Side-chain replacements in a minibinder against a nitroreductase

The target was a nitroreductase from Actinomycetes, with this sequence: MNPLRATAVKIGSISWMPNYLPQIVKCDSALQKVTGGRLSLLDIATLPNVTIRVPGRSSGVMRTTRLLAVPDGDDWLIAGSYFGGPKMPQWVFNVRAADSVEISRHQRTWTAVPTELDGDDRADAWQKLRTVWPNFDLYEQRTDRRIPVFRLRPS

The starting minibinder had this sequence: MEEETEEERRRRRRRRREIKENKKKTKILYKSLLRKIAKYKKKVSKKLSKKDIKKYRKFIRMFKRLYRKIKEHFLEELEELEED

In silico complex, binder last:
Amino acid sequence: MNPLRATAVKIGSISWMPNYLPQIVKCDSALQKVTGGRLSLLDIATLPNVTIRVPGRSSGVMRTTRLLAVPDGDDWLIAGSYFGGPKMPQWVFNVRAADSVEISRHQRTWTAVPTELDGDDRADAWQKLRTVWPNFDLYEQRTDRRIPVFRLRPS
Amino acid sequence: MEEETEEERRRRRRRRREIKENKKKTKILYKSLLRKIAKYKKKVSKKLSKKDIKKYRKFIRMFKRLYRKIKEHFLEELEELEED
């Protein structure tokens, strides 16, 4: 594993990190804006990532979230782990309610159909996710909620 | 009655080196981020509004605080190891 990614894994394992996730997200948004979309905290950690845009399930207001995302062929895998905290990330509810999401990466934008994975499909996706970010196993142990996993398939 | 074995001393020394390395690498990540921000901010600074500059300053302050908390976490791990 890349030494920078390995260090980020250790930092991300700290038990109080979920308490700071909202602030980290705000900081990452400001970082992206100031750098013209070129830099995210995930990039510093050498982690694959995408930006998704999806309507809020009740408001219809477009919500933008930068996420760790693992490529699987033409698809992308994402998980709603929230560092193993008890709260479900709001984007999960929005994605569940959406027919499609917009994905952005490296100045390209496309649409994808999200599928929430279960059974063997989820298990296979989980192995790919944990290979990139081993802390997913730690987060699963920390929480009683099942961490949702989505496949984003280009449409 | 039970004394610390040489194997246990080696594991303790290895863990101490590991924590120090994590602390050092965290500082490297922090400095790398600051350098990259400065590089890209220079490229886009003419396009930044007064409101964007204010948000940037708030981000820098909060990011420094987060870095300090992470550094303190590793220092606490070292202190706990030395107490044994």

All structures described here, like all gains, losses and neutral effects, were computed rather than measured.

Trial 1 made the replacement V44->T in a binder loop, where the valine only grazed target V34. Relative to the starting design, the variant was predicted to bind far better, and it became the baseline, the best design so far and the one on which further replacements were made. The threonine had no lasting contact with the target, but the binder shifted its position. Binder N22 met target I14, binder M62 met target K26, and binder Y40 formed a hydrogen bond to the backbone of target T35. Binder R15 left the like charge of target K10, while binder T26 and L33 lost their packing against target I11 and L31, respectively. The gain probably came from this repositioning, although the contacts did not show why threonine brought it about.

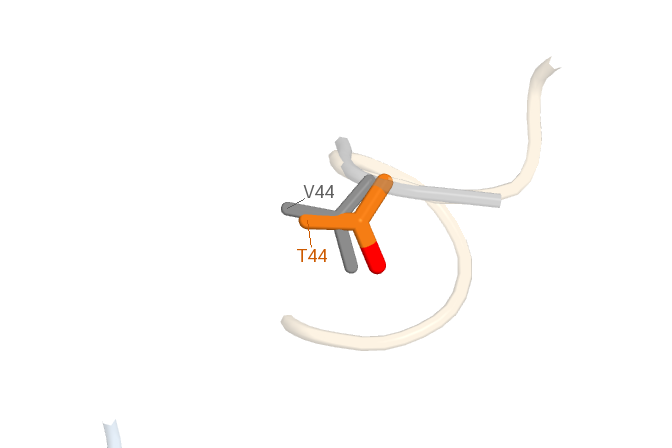
V44->T, with the old binder overlaid on the new pose, the old side chain gray and the new one orange; target residues, blue in close-ups, were too distant to draw. The close-ups each come from a single predicted structure, whose polar contacts are dashed; some don't hold up in repeat predictions, and the text doesn't count them.

Trial 2 combined T26->V and S32->E in the binder's first helix, where the old residues brushed target I11 and L4, respectively. Swapped into the baseline, the pair boosted predicted binding and was carried forward. Binder V26 now packed against target I11, and binder E32 lay against target L4 and I44, although binder F59 lost target C27. Exchanging a hydroxyl for a methyl plausibly suited the nonpolar isoleucine, and glutamate reached farther than serine, but neither replacement could be credited alone.

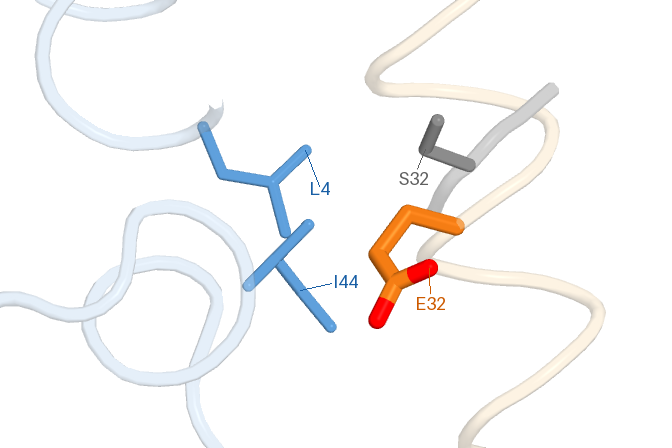
S32->E, shown with target L4 and I44.

Trial 3 paired K25->A with I37->L in the first helix. The lysine had lain along target T7, K10 and I11, and the isoleucine against target L31. With both installed, the design was expected to be a roughly equivalent binder, so the baseline stayed. The alanine kept only target I11, and the leucine skimmed target L31 and T35. Binder E21 gained a salt bridge to target K10 and binder I28 reached target T7, which may have offset the lost packing.

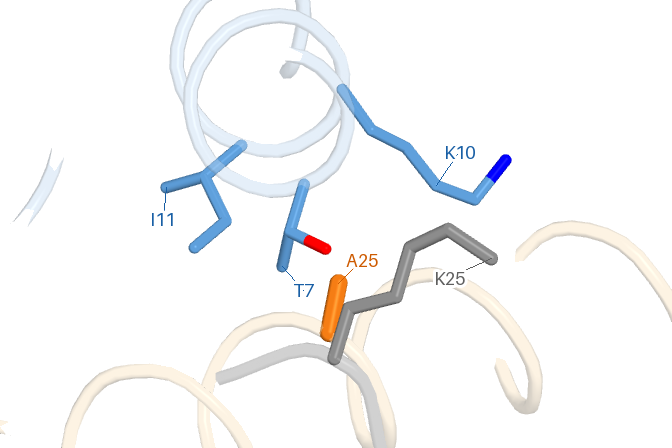
K25->A, shown with target T7, K10 and I11.

Trial 4 tested L33->A in the first helix with F74->L in the second. The leucine had touched target L31, L41 and I44, and the phenylalanine target I14 and W16. Following these replacements, modelled binding was essentially unaltered, and neither was kept. Binder A33 retained only target I44, and binder L74 only target W16. Neighbours may have compensated, since binder I37 now packed against target I44 and binder K36 formed a hydrogen bond to that residue's backbone.

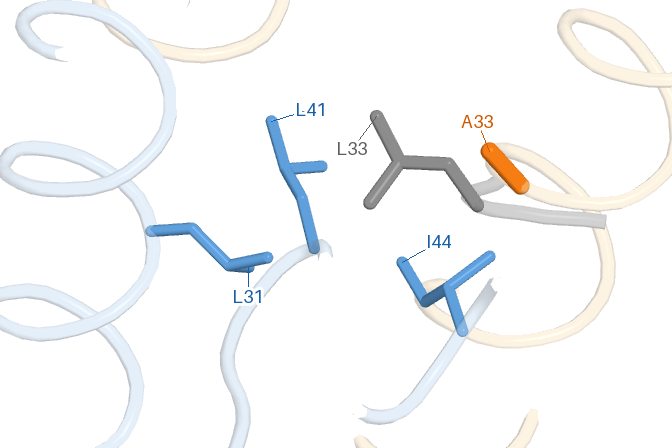
L33->A beside target L31, L41 and I44.

Trial 5 made L29->F and L33->V, a turn apart in the first helix. Binder L29 had rested on target T7, A8 and I11, and binder L33 on target L31, L41 and I44. The predicted outcome for engagement of the target was an improvement, and this design became the baseline. The phenylalanine spanned target I11, I44 and A45, the valine kept target L41 and I44, and binder F59 regained target C27, though a few other contacts lapsed. A larger ring beside a smaller neighbour may have fitted this nonpolar patch better than the leucines had, but their contributions were not separated.

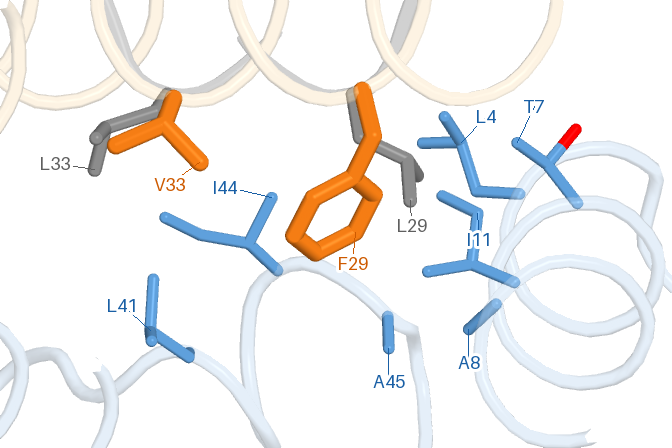
L29->F and L33->V among target L4, T7, A8, I11, L41, I44 and A45.

Trial 6 examined K55->M in the second helix, where the lysine had made glancing contact with target K33 and V34. With methionine introduced, computed affinity held about steady, and the baseline was retained. The new side chain packed against both residues and removed a positive charge near the target lysine, yet these seemingly favourable changes apparently counted for little.

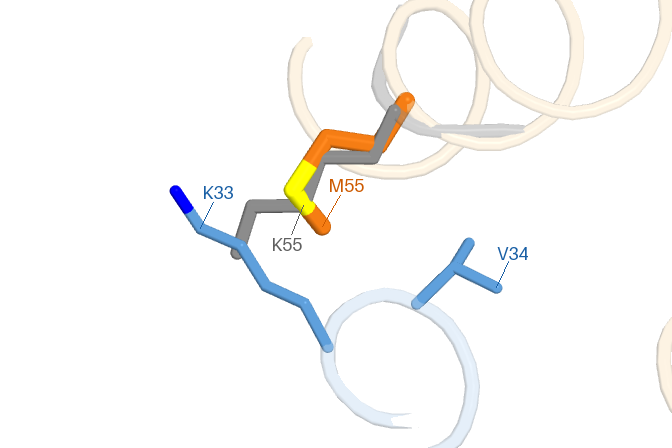
K55->M beside target K33 and V34.

Trial 7 combined K25->A in the first helix with Y56->A in the second. In this baseline the lysine touched target T7 and K10, and the tyrosine target V34. Relative to the baseline, the variant was predicted to bind about the same, and it was set aside. The alanines still reached target K10 and V34, respectively. Binder I28 gained target T7 and binder F63 gained target L41, perhaps balancing losses that included the salt bridge from binder E18 to target K10 and the hydrogen bond from binder Y40 to target T35.

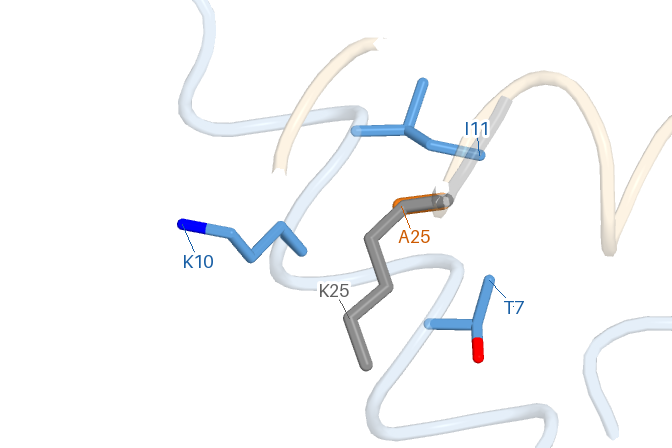
The K25->A replacement near target T7, K10 and I11.

Trial 8 made E32->Y in the first helix and H73->L in the second. The glutamate had touched target L4, while the histidine had packed against target W16 and Y20 and formed a hydrogen bond to the latter. Swapped into the baseline, the pair severely impaired predicted binding and was dropped. The tyrosine touched target L4 and I44. The leucine still met both aromatic residues but could not supply the hydrogen bond, and binder L66 and I70 also lost target Y20. A loosened hold around that residue was a plausible cause, although harm from the bulky binder Y32 could not be excluded.

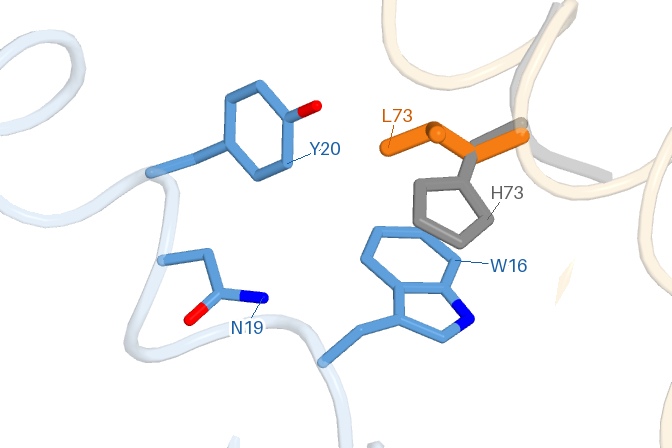
H73->L, shown with target W16, N19 and Y20.

Trial 9 tested R17->K at a first-helix position with no consistent target contact. With lysine installed, the design was expected to prove much the same as a binder, and it was not adopted. The lysine likewise stayed off the target and preserved the charge, which probably explained the tolerance. The hydrogen bond from binder Y40 to target T35 disappeared without evident cost.

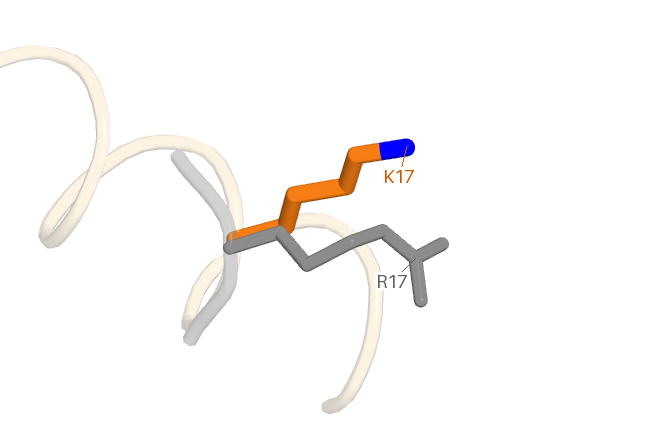
R17->K, with no target residue near enough to draw.

Trial 10 brought together I37->L and K55->M. The isoleucine had packed against target L31 and V34, and the lysine had grazed target K33 and V34. Following the two replacements, predicted binding was practically unaltered, and the baseline stood. The leucine kept only target L31, the methionine settled against target K33 and V34, and binder E32 gained target I44. Since K55->M alone had been neutral, binder position 37 appeared to accept either nonpolar isomer.

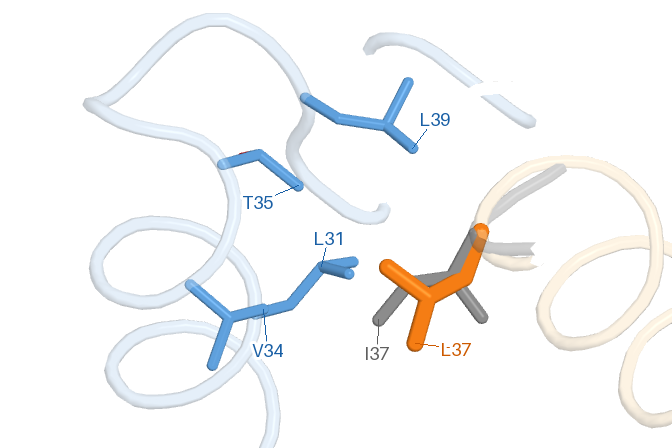
I37->L among target L31, V34, T35 and L39.

Trial 11 made Y56->A alone, removing the ring that had rested on target V34. The computed outcome for engagement of the target was a large loss, and the tyrosine stayed. The alanine still touched target V34, while binder E18 lost its salt bridge to target K10. That bridge had also vanished in trial 7, where the same replacement was tolerated alongside K25->A, so the contacts did not explain the difference.

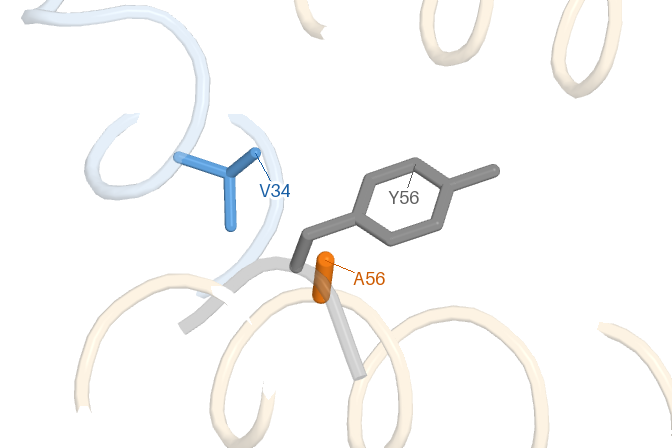
Y56->A beside target V34.

Trial 12 isolated F74->L, at the second-helix position that touched target I14 and W16. With leucine introduced, predicted affinity stayed about level, and the baseline was unchanged. The leucine gave up target I14 but kept target W16, suggesting that a smaller nonpolar side chain was sufficient here.

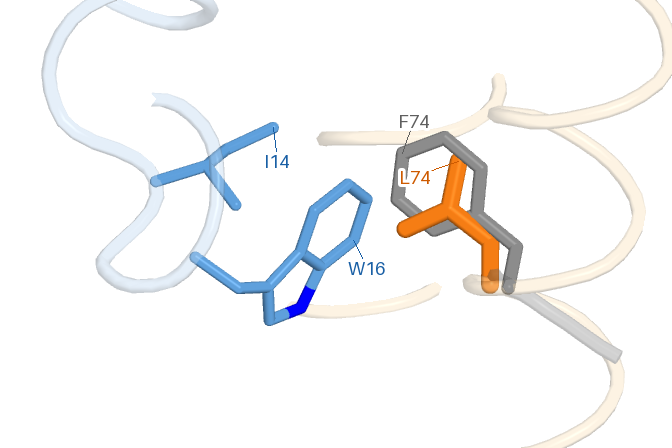
F74->L beside target I14 and W16.

Trial 13 combined K69->D with F74->L in the second helix. The lysine had lightly touched target Y20 and Q23, and the phenylalanine had lain against target I14 and W16. Relative to the baseline, this design was modelled as binding about equally well, and it was not kept. The aspartate remained at the fringe of the same residues, and the leucine again held target W16. Tolerance of a charge reversal suggested that binder position 69 contributed little electrostatically.

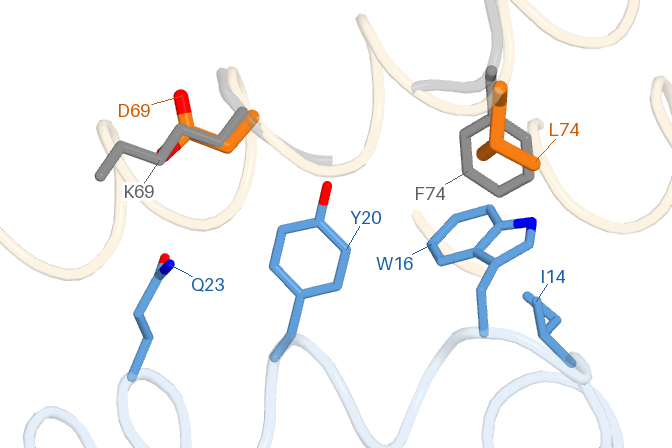
F74->L and K69->D, shown with target I14, W16, Y20 and Q23.

Trial 14 tested F63->D in the second helix, where the ring had packed against target C27. Swapped into the baseline, aspartate greatly impaired predicted binding and was rejected. The complex could not be modelled reliably, so no new contacts could be assigned. A likely reason was the cost of stripping water from a carboxylate to place it in nonpolar surroundings.

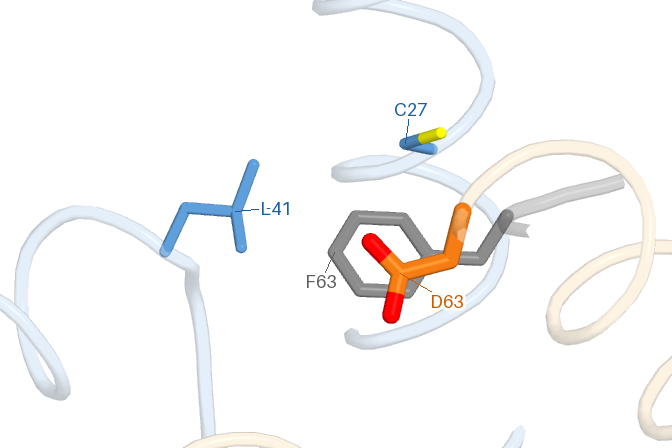
F63->D, shown with target C27 and L41.

Trial 15 paired F63->V with K69->M. The phenylalanine had contacted target C27, and the lysine had brushed target Y20 and Q23. With these installed, the design was predicted to be a comparable binder, and the baseline remained. The valine kept target C27 and the methionine packed against target Y20, while binder I37 lost target L31 and binder F59 lost target C27. At least in this pairing, binder position 63 seemed to manage without a ring when it stayed nonpolar.

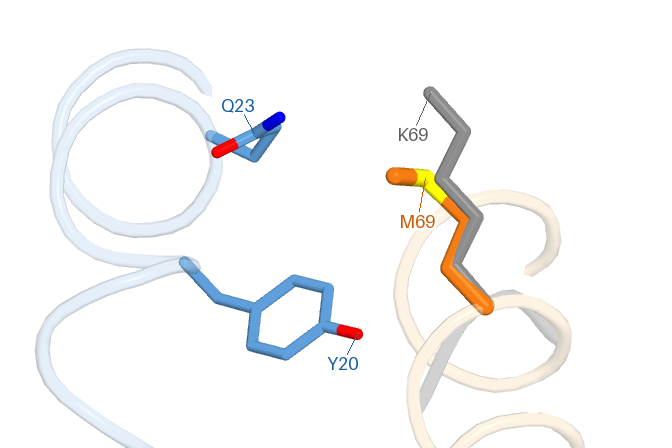
K69->M beside target Y20 and Q23.

Trial 16 made K25->A alone, shortening the side chain that lay on target T7 and K10. Following the replacement, computed binding was largely unaltered, and the lysine was retained. The alanine still touched target K10, binder I28 took up target T7, and the salt bridge to target K10 passed from binder E18 to binder E21. Nearby residues thus appeared able to cover for the lysine.

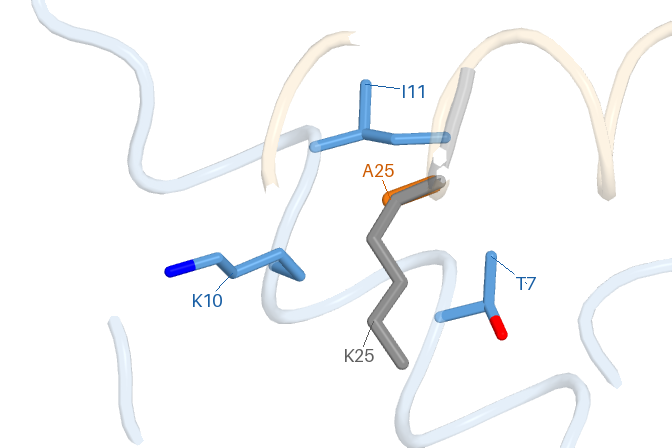
K25->A, with target T7, K10 and I11 drawn alongside.

Trial 17 made the adjacent second-helix replacements M62->L and F63->N. The methionine had stretched across target K26, C27 and A30, and the phenylalanine had met target C27. The predicted outcome for engagement of the target was a loss, and both were discarded. The leucine reached only target K26, and the asparagine stayed on target C27. Among other shifts, binder I37 lost target L31 and binder L66 lost target Y20. A penalty for polarity at binder position 63 would fit the aspartate and valine results, but the leucine's shorter reach may also have mattered.

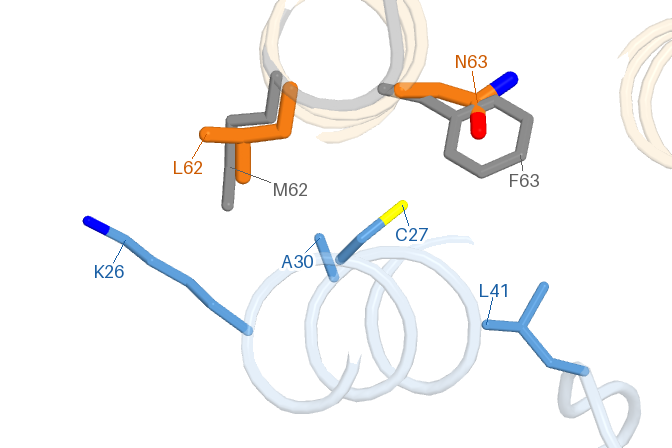
M62->L and F63->N among target K26, C27, A30 and L41.

Trial 18 tested K41->L in the binder's first helix, where the lysine had no persistent contact with the target. With leucine introduced, modelled affinity held roughly steady, and the replacement was not taken up. The leucine only just reached target V34, while binder Y56 lost its contact with that residue. The added nonpolar surface was probably too peripheral to help.

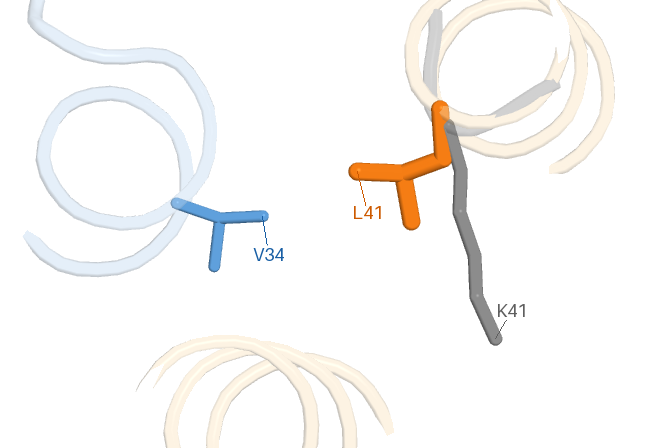
K41->L near target V34.

Trial 19 combined K25->V and V26->I in the first helix. The lysine had touched target T7 and K10, and the valine target I11. Relative to the baseline, the pair was predicted to bind about the same and was not carried forward. Both positions kept their partners, with binder V25 adding target I11 and binder I26 adding target I14. However, binder F74 lost target I14 and binder E18 lost its salt bridge, so the interactions may simply have been redistributed.

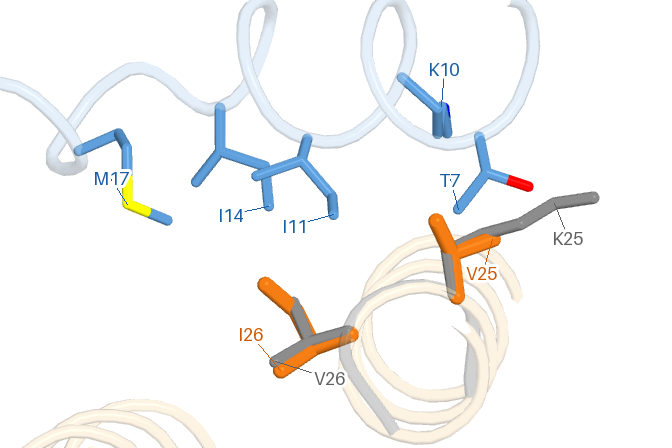
K25->V and V26->I among target T7, K10, I11, I14 and M17.

The best design overall came from trial 5 and carried T26->V, L29->F, S32->E, L33->V and V44->T. It was predicted to bind far better than the starting design, with a confidently modelled interface.

Its sequence was: MEEETEEERRRRRRRRREIKENKKKVKIFYKEVLRKIAKYKKKTSKKLSKKDIKKYRKFIRMFKRLYRKIKEHFLEELEELEED

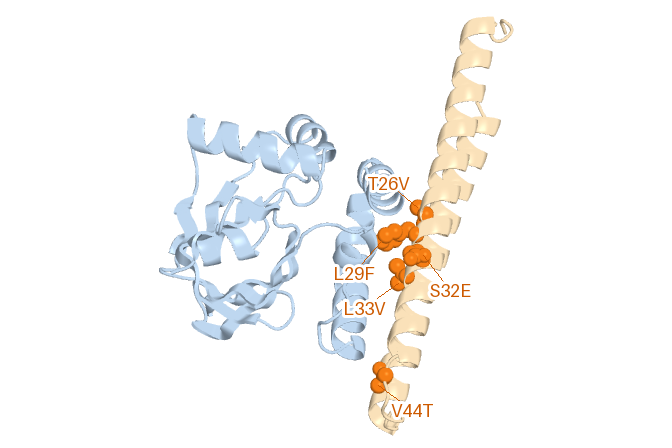
The whole final complex, with the target pale blue, the binder pale orange and the side chains that differed from the start as orange spheres.

Taken together, the predictions favoured a largely nonpolar face spread over both binder helices. On the first, the preferred combination placed V26, aromatic F29 and compact V33 against the patch formed by target I11, L41, I44 and A45, with binder E32 reaching target L4 and aliphatic binder I37 covering target L31 and V34. On the second, nonpolar F59, M62, F63 and L66 surrounded target C27, while binder I70, H73 and F74 gathered around target W16. Hydrogen bonds ran from binder H73 to target Y20 and from binder E77 to target W16. Several of these positions were never varied, so their importance rested on the modelled structure alone. In the binder loop, threonine was strongly favoured over valine at position 44, apparently through its effect on the pose.

The predictions argued against a charged or polar side chain at binder position 63, against making E32->Y and H73->L together, and against trimming binder Y56 to alanine on its own. Binder positions 17, 25, 37, 41, 55, 69 and 74 tolerated the replacements tried, but none of those brought a predicted gain, even when it added contact with the target.